# Antibody Fv variants against a polyketide cyclase/dehydrase and lipid transport protein

Target, a polyketide cyclase/dehydrase and lipid transport protein from Bacilli: MKFSFELKTDATLEQVWGLYEDVNKWFSWESDLEDISLESEFKTGTHGTMKLVGRPQVTFVLESVTTNKEFTNKTIIPSIGEIYFSHEISKIDDKTLVKHSVEFVPLNRKAISEDLGLVSQVFSSVPKSVFSLLEVANG

Starting Fv, numbered sequentially along each chain: VH: QVQLVQSGAEVKKPGASVKVSCETSGYSITDKAISWVRQAPGHGLEWMGWILARNGRTNYAQKLQGRVTMTTDTSTSTAYMELRSLRSDDTAVYYCARTEDGEPMKIYWGQGTLVTVSS VL: DIQMTQSPSSVSASVGDRVTITCRASQGSFLDLAWFQHKPGKAPKLLIYAATNLGSGVPSRFSGSGSGTDFTLTISSLQPEDFATYYCQQRHGSRATFGQGTRLEIK

The predicted pose of the binder on its target:
């Protein structure tokens, strides 16, 4: 089950990517962020921790990182399933398209309509974060 | 050590405003959100909202929108909750709180502030 | 906002009894459920977070279970200090909602 939000910007791929690859800059566009850290460089396989206001601290892994194209972080929730947070940038005409997505993959079952509450709640902050990201990127 | 110390009890008339303070120590006030919770006599706990001092971001309970304002003063490490247009059902003990990250999770609470609204 | 309904509203029990309290959310949610203990004149105390995890310093006689819309707090053997009011709280996005509470009284 996957929700996505996308916007076009005059910011370059490199301007947006610079805000992704330095997690200390996430405080500027993730307004609910209390803390973030990586165990090593911003690359595929790196583990990190993240704390959002009102939620427990979570661990994640950078499932994939492709410079100037995308990165995805995954959080495993034991006995429940996995949540993927995808961040994609691409060139469309003379602009940059930015697309953020949340995907829930239930453990050993199909997604059902009762999962909508969860996924929509996790996704609820994403559109505002994209607007904030693009505001910071345009500078 | 983390401590949250609240202002003293207040008595107000209906229609007035109250501003409760929560002075923090043992951490940077910008690092964690401060949450506010109240309990009216004979009623359950009510979540009011939170403020994150780093960026001034707030989130309020829907039923309090328009009547509540949460602020911080980083120079004094103090959070504030202001409730306007007071009614008798706003009589409650008001608590500030912050979460300690880690496993197991812990919550630090202020001592509570009694606000009495009476004619 | 989400509505949280606790059951029962009150329970009368003796020291040593097993007590079960339930909480139902109006919408499905993901392990963002907490349980609090509250005694008159004191700040609330976190018992359970993320539906199943014990808070700091919480005795092992407390346990939480459930997922989706239905959650349970169990006290396996009541102690004298456990007579209090118990609240579930669901965190939903950036906001939270408490249940109406369950008062646990000595029989």
């Amino acid at each position: 089950m996957k929700f996505s939000f996308e916007l076009k910007t005059d910011a370059t791929l490199e301007q947006v990517w610079g805000l992704y690859e330095d997690v200390n800059k996430w405080f500027s566009w993730e307004s609910d962020l209390e803390d973030i850290s990586l165990e090593s460089e911003f690359k595929t396989g790196t583990h990190g921790t993240m704390k959002l206001v009102g939620r427990p601290q979570v661990t994640f892994v950078l499932e994939s990182v492709t410079t100037n194209k995308e990165f995805t972080n995954k959080t495993i929730i034991p006995s429940i399933g996995e949540i993927y947070f995808s961040h994609e940038i691409s060139k469309i005409d003379d602009k940059t398209l930015v697309k953020h997505s949340v995907e829930f993959v239930p453990l050993n079952r199909k997604a059902i309509s009762e999962d909508l509450g969860l996924v929509s709640q996790v996704f609820s902050s994403v559109p505002k974060s994209v607007f904030s990201l693009l505001e910071v990127a345009n500078g | 050590q983390v401590q949250l110390v609240q202002s003293g009890a207040e008595v107000k008339k209906p229609g007035a405003s109250v501003k409760v303070s929560c002075e923090t120590s043992g951490y940077s006030i910008t690092d964690k959100a401060i949450s506010w919770v109240r309990q009216a006599p004979g009623h359950g706990l009510e979540w009011m909202g939170w403020i994150l001092a780093r960026n001034g971001r707030t989130n309020y309970a829907q039923k309090l929108q328009g009547r509540v304002t949460m602020t911080t003063d980083t120079s004094t490490s103090t959070a504030y909750m202001e409730l306007r247009s007071l009614r008798s059902d706003d009589t409650a003990v008001y608590y500030c709180a912050r979460t300690e990250d880690g496993e197991p999770m812990k919550i630090y609470w202020g001592q509570g502030t009694l606000v009495t609204v009476s004619s | 906002d989400i509505q949280m309904t606790q059951s029962p509203s009150s329970v009368s029990a003796s020291v040593g009894d097993r007590v079960t309290i339930t909480c139902r959310a109006s919408q499905g949610s993901f392990l963002d459920l907490a349980w609090f203990q509250h005694k008159p004149g004191k700040a609330p105390k976190l018992l359970i977070y993320a539906a199943t995890n014990l808070g700091s310093g919480v005795p092992s006689r407390f346990s939480g279970s459930g997922s989706g819309t239905d959650f349970t707090l169990t006290i396996s053997s009541l102690q004298p200090e456990d007579f209090a009011t118990y609240y579930c709280q669901q965190r939903h996005g950036s906001r939270a909602t408490f249940g109406q509470g369950t008062r646990l009284e000595i029989k």

All structures and binding effects described here are computed, not measured.

## CDR-L3 and neighbouring loops

The first variant combines VL p.Asp32Ala in CDR-L1 with VL p.Ser94Asn in CDR-L3. The starting Fv cannot be placed reliably on the target, so neither original residue has known partners. The pair is predicted to bind more weakly, and the starting Fv remains the template. Placement stays uncertain, leaving no structural explanation.

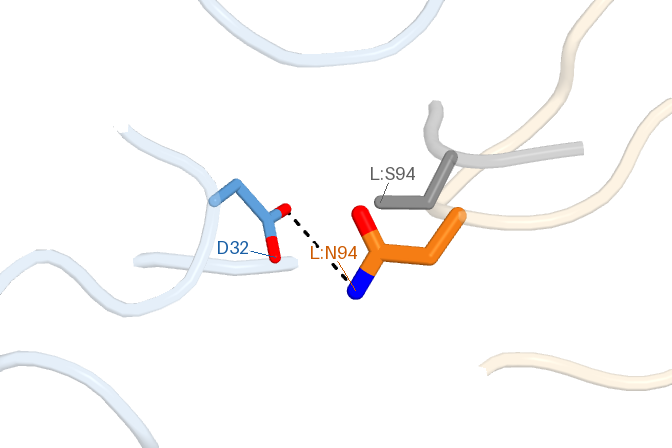
VL p.Ser94Asn near target Asp32, with the old side chain in gray, the new one in orange and target residues in blue. Dashes in these pictures mark polar contacts in a single prediction; some don't hold up in repeat predictions, and the text doesn't count them.

VH p.Gly102Gln in CDR-H3 is paired with VL p.His92Tyr, again at positions without assignable contacts. This variant is predicted to bind better and becomes the template. A defined complex emerges, in which VL Tyr92 rests against target Gln121 and VH Gln102 grazes target Gln57. The tyrosine makes the more substantial contact, but the two effects cannot be separated.

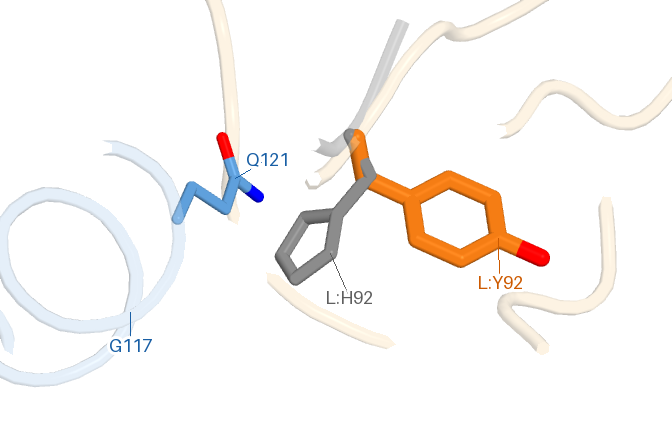
VL p.His92Tyr with target Gly117 and Gln121.

VL p.Arg91Trp replaces an arginine that only brushes target Gly54. The modelled interaction gets much stronger, and this variant is the new template. VL Trp91 lies against Val53 and Gly54 in a target loop, while its backbone hydrogen-bonds to Gln121 on a target helix. VL Ser29 and VL Asp32 also gain hydrogen bonds to Gln121, although VH Asn55 loses one to target Ser31. The broad indole probably covers the loop better than a flexible, charged chain and steadies the surrounding contacts.

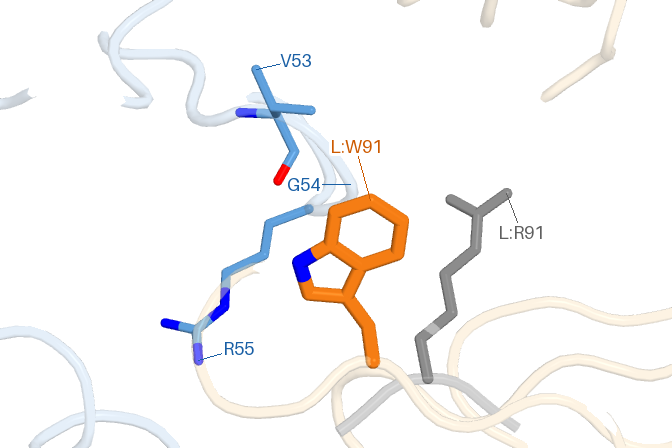
VL p.Arg91Trp with target Val53, Gly54 and Arg55.

VL p.Tyr92Asn removes a ring that contacts target Ser120 and Gln121. It is predicted to be deleterious and is not kept. The asparagine reaches Gln121 but not Ser120. VL Phe30 finds new hydrophobic partners, while VL Ser29 loses its hold on target Leu118 and Gln121, suggesting that the ring helps position the light chain on this helix.

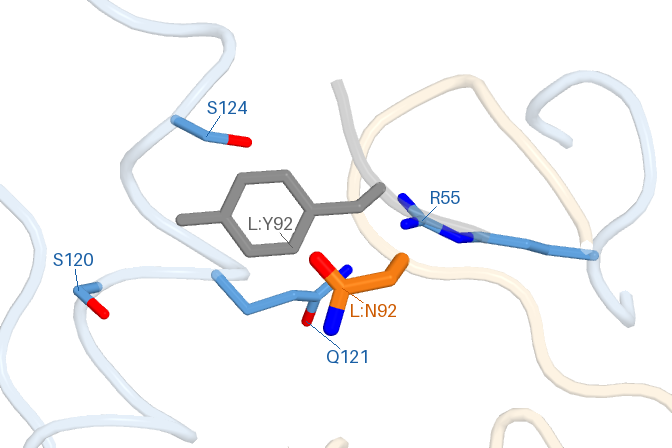
VL p.Tyr92Asn with target Arg55, Ser120, Gln121 and Ser124.

VH p.Arg54Leu in CDR-H2 accompanies VL p.Trp91Asn. The arginine lies against target Phe27 and hydrogen-bonds to the Glu34 backbone, while the tryptophan covers target Val53 and Gly54. Together the replacements are predicted to diminish binding, so the template stands. The leucine keeps the Phe27 contact without the hydrogen bond, and the asparagine keeps the backbone bond to Gln121 without covering the loop. Either loss could contribute.

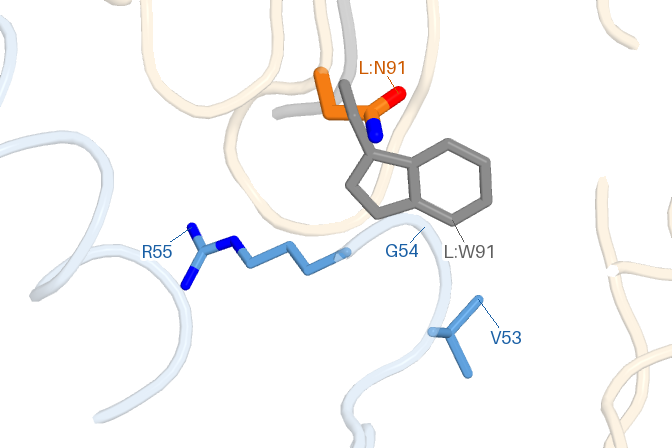
VL p.Trp91Asn with target Val53, Gly54 and Arg55.

## The light chain along the target helices

VL p.Gly28Arg and VL p.Ser94Leu alter a glycine skimming target Gly117, Leu118 and Gln121, and a serine hydrogen-bonded to target Asp32. The variant is predicted to bind far worse and is set aside. The arginine contacts Leu118 but approaches target Arg109, and the leucine meets Asp32 and Ser125 without the hydrogen bond. VL Ser29 also disengages. Charge repulsion and a displaced CDR-L1 are plausible causes.

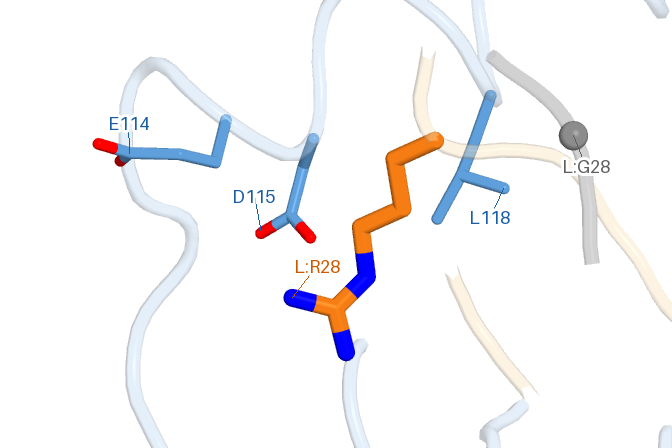
VL p.Gly28Arg near target Glu114, Asp115 and Leu118, with the old binder laid onto the new pose.

VL p.Ser94Tyr alone replaces the serine bonded to target Asp32. The modelled interaction gets weaker, and the template is unchanged. The tyrosine spreads over target Asp32, Ser125 and Lys128 and hydrogen-bonds to the Ser125 backbone. However, the VL Ser29 backbone and VL Asp32 lose their bonds to target Gln121, which may outweigh the local gain.

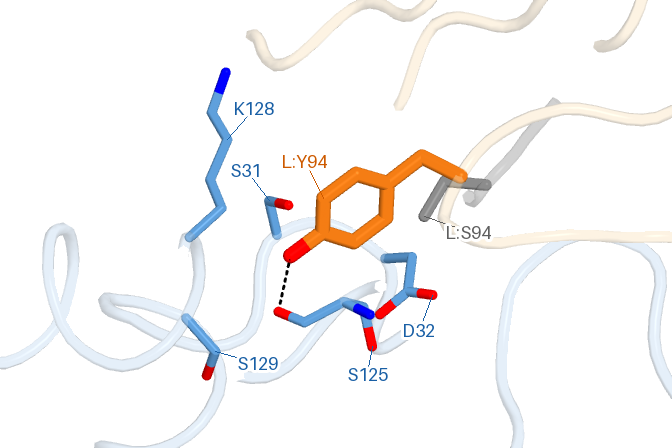
VL p.Ser94Tyr with target Ser31, Asp32, Ser125, Lys128 and Ser129.

VH p.Ala33Ser in CDR-H1 is combined with VL p.Trp91Tyr. Both original residues contact target Val53, and the alanine's backbone bonds to target Glu34. The pair is predicted to bind much more weakly and is dropped. The serine adds a bond to Glu34, but the tyrosine moves to target Arg55 and Pro56 and loses the backbone bond to Gln121. VL Ser29 detaches too. Tyrosine may be a poor substitute for the indole, though the serine could share responsibility.

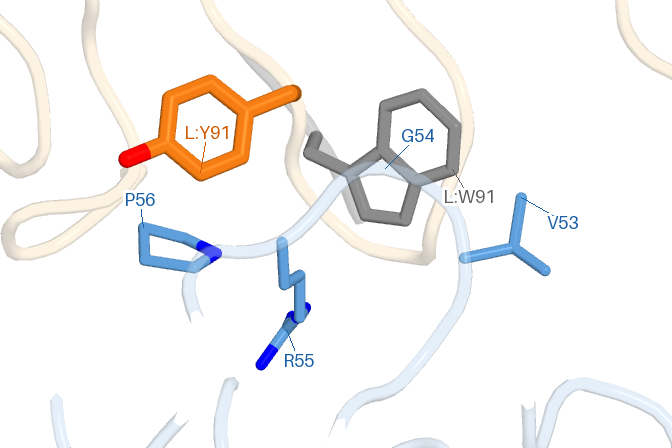
VL p.Trp91Tyr with target Val53, Gly54, Arg55 and Pro56.

VL p.Ser29Lys changes a residue that sits against target Leu118 and bonds to Gln121 through both backbone and side chain. This replacement is predicted to be strongly deleterious and is not retained. The lysine makes only glancing contact with the helix, and VL Asp32 and VL Gln90 also release Gln121. A short hydroxyl side chain appears to fit these closely spaced polar contacts in a way that lysine cannot.

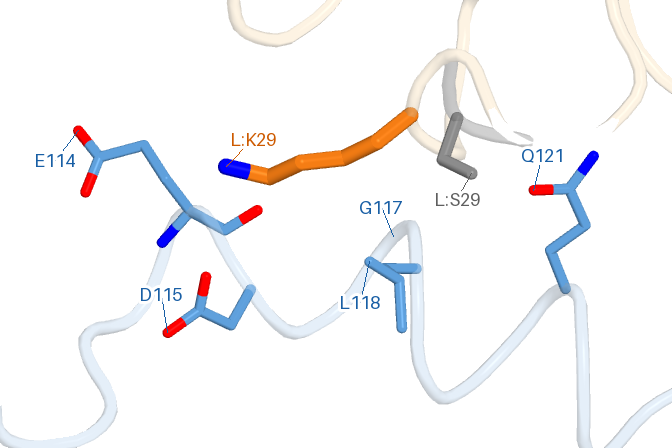
VL p.Ser29Lys with target Glu114, Asp115, Gly117, Leu118 and Gln121.

VL p.Ser94Tyr returns alongside VH p.Asp101Ser. In the template, the serine bonds to target Asp32, and the aspartate touches target Lys51 while lying near the like-charged Glu34. The combination is predicted to boost binding, and both replacements enter the template. The tyrosine makes the same contacts as before, VH Ser101 sits lightly by target Lys51 and Gln57, and the VL Gly93 backbone gains a bond to target Arg55. Since the tyrosine alone is unfavourable, the aspartate replacement makes the difference in this background, probably by relieving repulsion from Glu34.

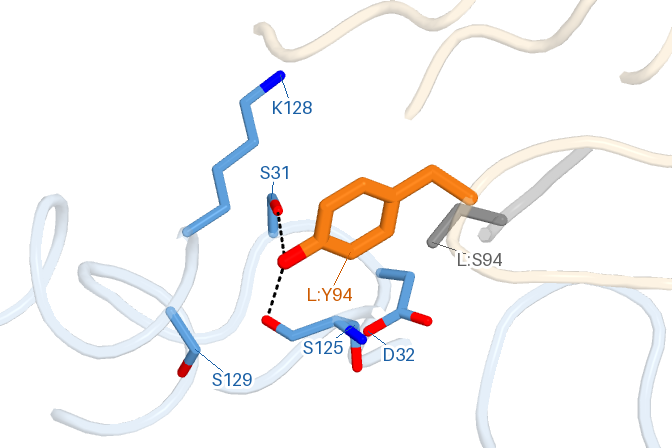
VL p.Ser94Tyr, here in the paired variant, with target Ser31, Asp32, Ser125, Lys128 and Ser129.

VL p.Ser29Thr and VL p.Tyr92Asn alter the serine held against target Leu118 and Gln121 and the ring now touching target Gln121 and Ser124. The variant is predicted to bind much worse, leaving the template in place. Threonine keeps a side-chain bond to Gln121 but loses the backbone bond and Leu118, while asparagine loses Ser124. The asparagine is already unfavourable alone, and threonine's extra methyl group may add crowding.

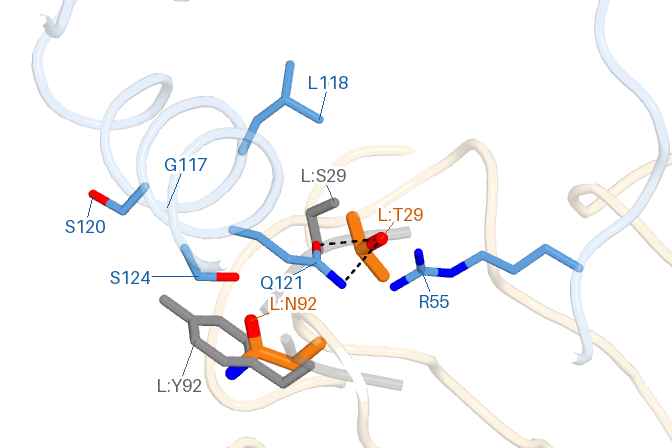
VL p.Tyr92Asn and VL p.Ser29Thr with target Arg55, Gly117, Leu118, Ser120, Gln121 and Ser124.

## The heavy chain near target Glu34 and Pro56

VH p.Leu52Tyr and VH p.Glu100Tyr replace residues in loose contact, the leucine with target Ser31 to Glu34 and Val53, and the glutamate with target Lys51. The modelled interaction gets far weaker, and neither is kept. VH Tyr52 engages target Leu33 and Glu34, and VH Tyr100 covers target Gly54 to Pro56. Meanwhile VH Met105 leaves that loop and VL Gln90 releases Gln121, so the rings seem to add contacts at the expense of existing ones.

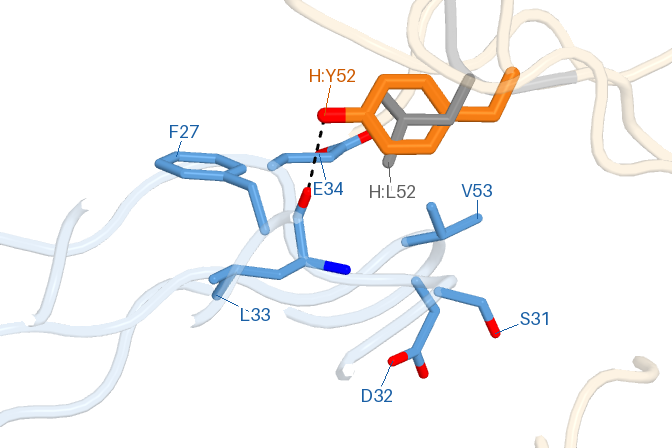
VH p.Leu52Tyr with target Phe27, Ser31, Asp32, Leu33, Glu34 and Val53.

VH p.Met105Tyr exchanges a CDR-H3 residue that leans on target Arg55 and Pro56. It is predicted to be neutral, and the template keeps methionine. The tyrosine preserves both contacts and bonds to the target Gly54 backbone, while VH Thr99 gains a bond to target Lys51. Either side chain apparently reaches the loop adequately, and the added bonds bring no evident benefit.

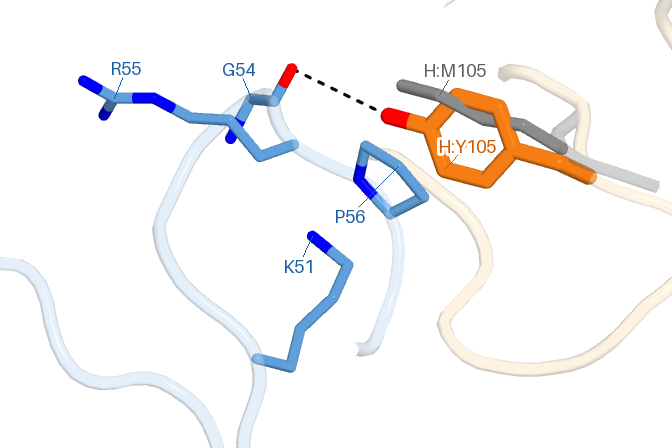
VH p.Met105Tyr with target Lys51, Gly54, Arg55 and Pro56.

## CDR-L1 and the centre of the interface

VL p.Ser29Gly removes the hydroxyl bonded to target Gln121, and VL p.Gly93Glu adds a side chain where the backbone bonds to target Arg55 and Ser124. The pair is predicted to diminish binding greatly and is discarded. The new glycine scarcely reaches Gln121, and the glutamate rests on Ser124 with neither backbone bond intact. Both sites lose polar anchors, so both may contribute.

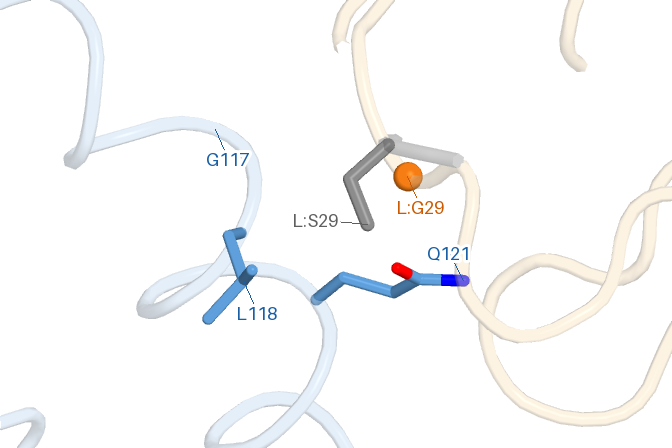
VL p.Ser29Gly with target Gly117, Leu118 and Gln121.

VH p.Met105Ile is tested with VL p.Phe30Pro. The methionine contacts target Arg55 and Pro56, and the phenylalanine fills a hydrophobic patch of target Ile77, Ile80 and Leu118. This variant is predicted to bind far more weakly, so the template holds. Neither new residue maintains contact, and VL Ser29 and VL Gln90 lose their bonds to Gln121. Isoleucine may lack the reach, while proline removes the aromatic surface and could distort CDR-L1.

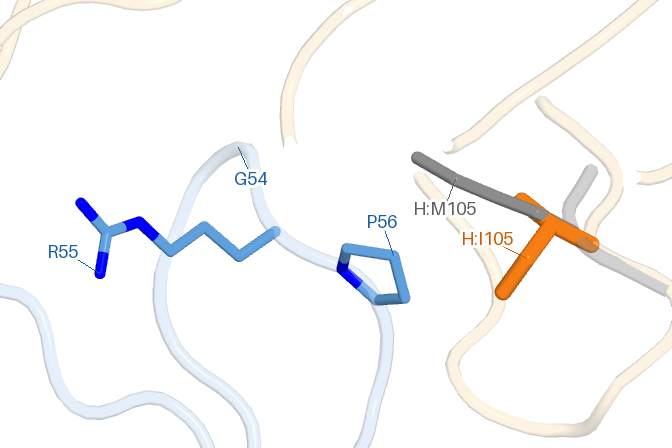
VH p.Met105Ile with target Gly54, Arg55 and Pro56.

VH p.Ala33Arg and VH p.Leu52Tyr enlarge two residues near target Glu34 and Val53, the alanine in close contact and the leucine only loosely so. They are predicted to be highly deleterious and are not adopted. The complex can no longer be modelled reliably. Crowding is possible, but there are no dependable contacts to confirm it.

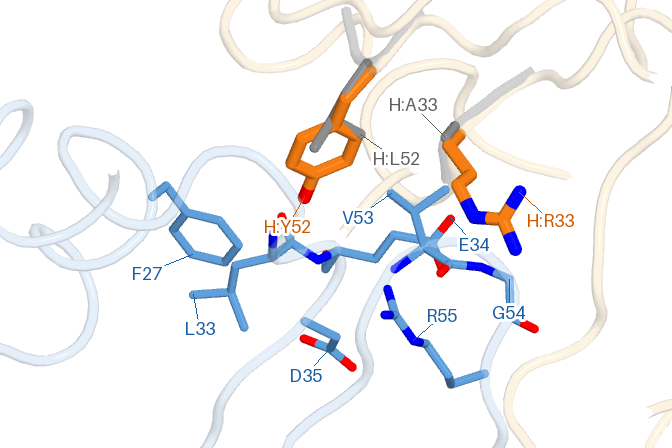
VH p.Leu52Tyr and VH p.Ala33Arg laid onto the earlier design's pose, with target Phe27, Leu33, Glu34 and Val53 to Arg55.

VL p.Gly28Asn and VL p.Gly93Ser replace the glycine skimming target Gly117, Leu118 and Gln121 and the glycine bonded to target Arg55 and Ser124. The modelled interaction gets much weaker, and the template stays. The asparagine settles against Gly117 and Leu118, but VL Ser29 loses its helix contacts, and the new serine keeps the bond to Ser124 without that to Arg55. These loops may need glycine's small size or backbone freedom, although neither position is tested alone.

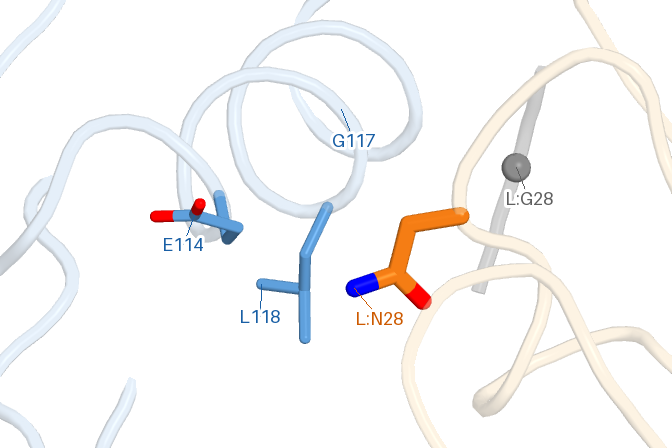
VL p.Gly28Asn near target Glu114, Gly117 and Leu118, with the old binder laid onto the new pose.

## The interface as a whole

The best design carries VH p.Asp101Ser, VH p.Gly102Gln, VL p.Arg91Trp, VL p.His92Tyr and VL p.Ser94Tyr. It has a confidently modelled interface and is predicted to bind far more tightly than the starting Fv.

Final Fv: VH: QVQLVQSGAEVKKPGASVKVSCETSGYSITDKAISWVRQAPGHGLEWMGWILARNGRTNYAQKLQGRVTMTTDTSTSTAYMELRSLRSDDTAVYYCARTESQEPMKIYWGQGTLVTVSS VL: DIQMTQSPSSVSASVGDRVTITCRASQGSFLDLAWFQHKPGKAPKLLIYAATNLGSGVPSRFSGSGSGTDFTLTISSLQPEDFATYYCQQWYGYRATFGQGTRLEIK

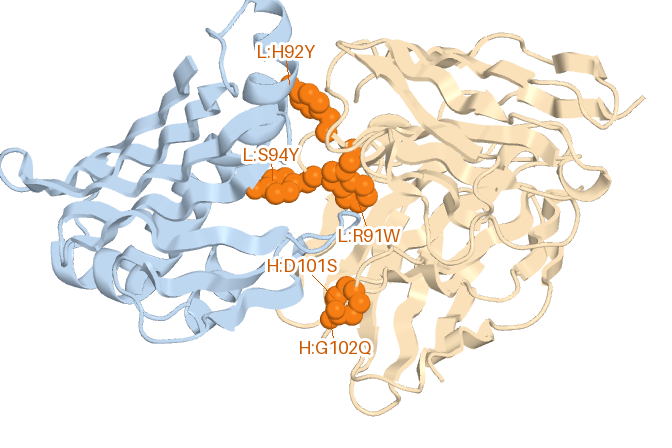
The whole final complex, with the target in pale blue, the binder in pale orange and side chains that differ from the start as orange spheres.

The predictions favour a light chain that bridges the target's Val53 to Pro56 loop and its Gln121 helix. Tryptophan at VL 91 gives the clearest single gain, and tyrosine at VL 92 is preferred to asparagine. Target Gln121 is best served by hydrogen bonds from VL Ser29, VL Gln90 and the VL Trp91 backbone. Nearby, VL Phe30 and VL Leu31 provide hydrophobic cover for target Ile77 and Leu118, and VL Asp32 forms a salt bridge with target Arg55. Tyrosine at VL 94 is favoured only in combination with serine at VH 101.

On the heavy chain, the models favour a small, uncharged residue at VH 101 and methionine or tyrosine at VH 105 to reach target Arg55 and Pro56. Paired replacements suggest, less firmly, keeping alanine at VH 33 and glycine at VL 28 and VL 93. The predictions argue against negative charge at VH 101 near target Glu34, added bulk around VH 33 and VH 52, and new contacts that come at the cost of the hydrogen bonds to target Gln121.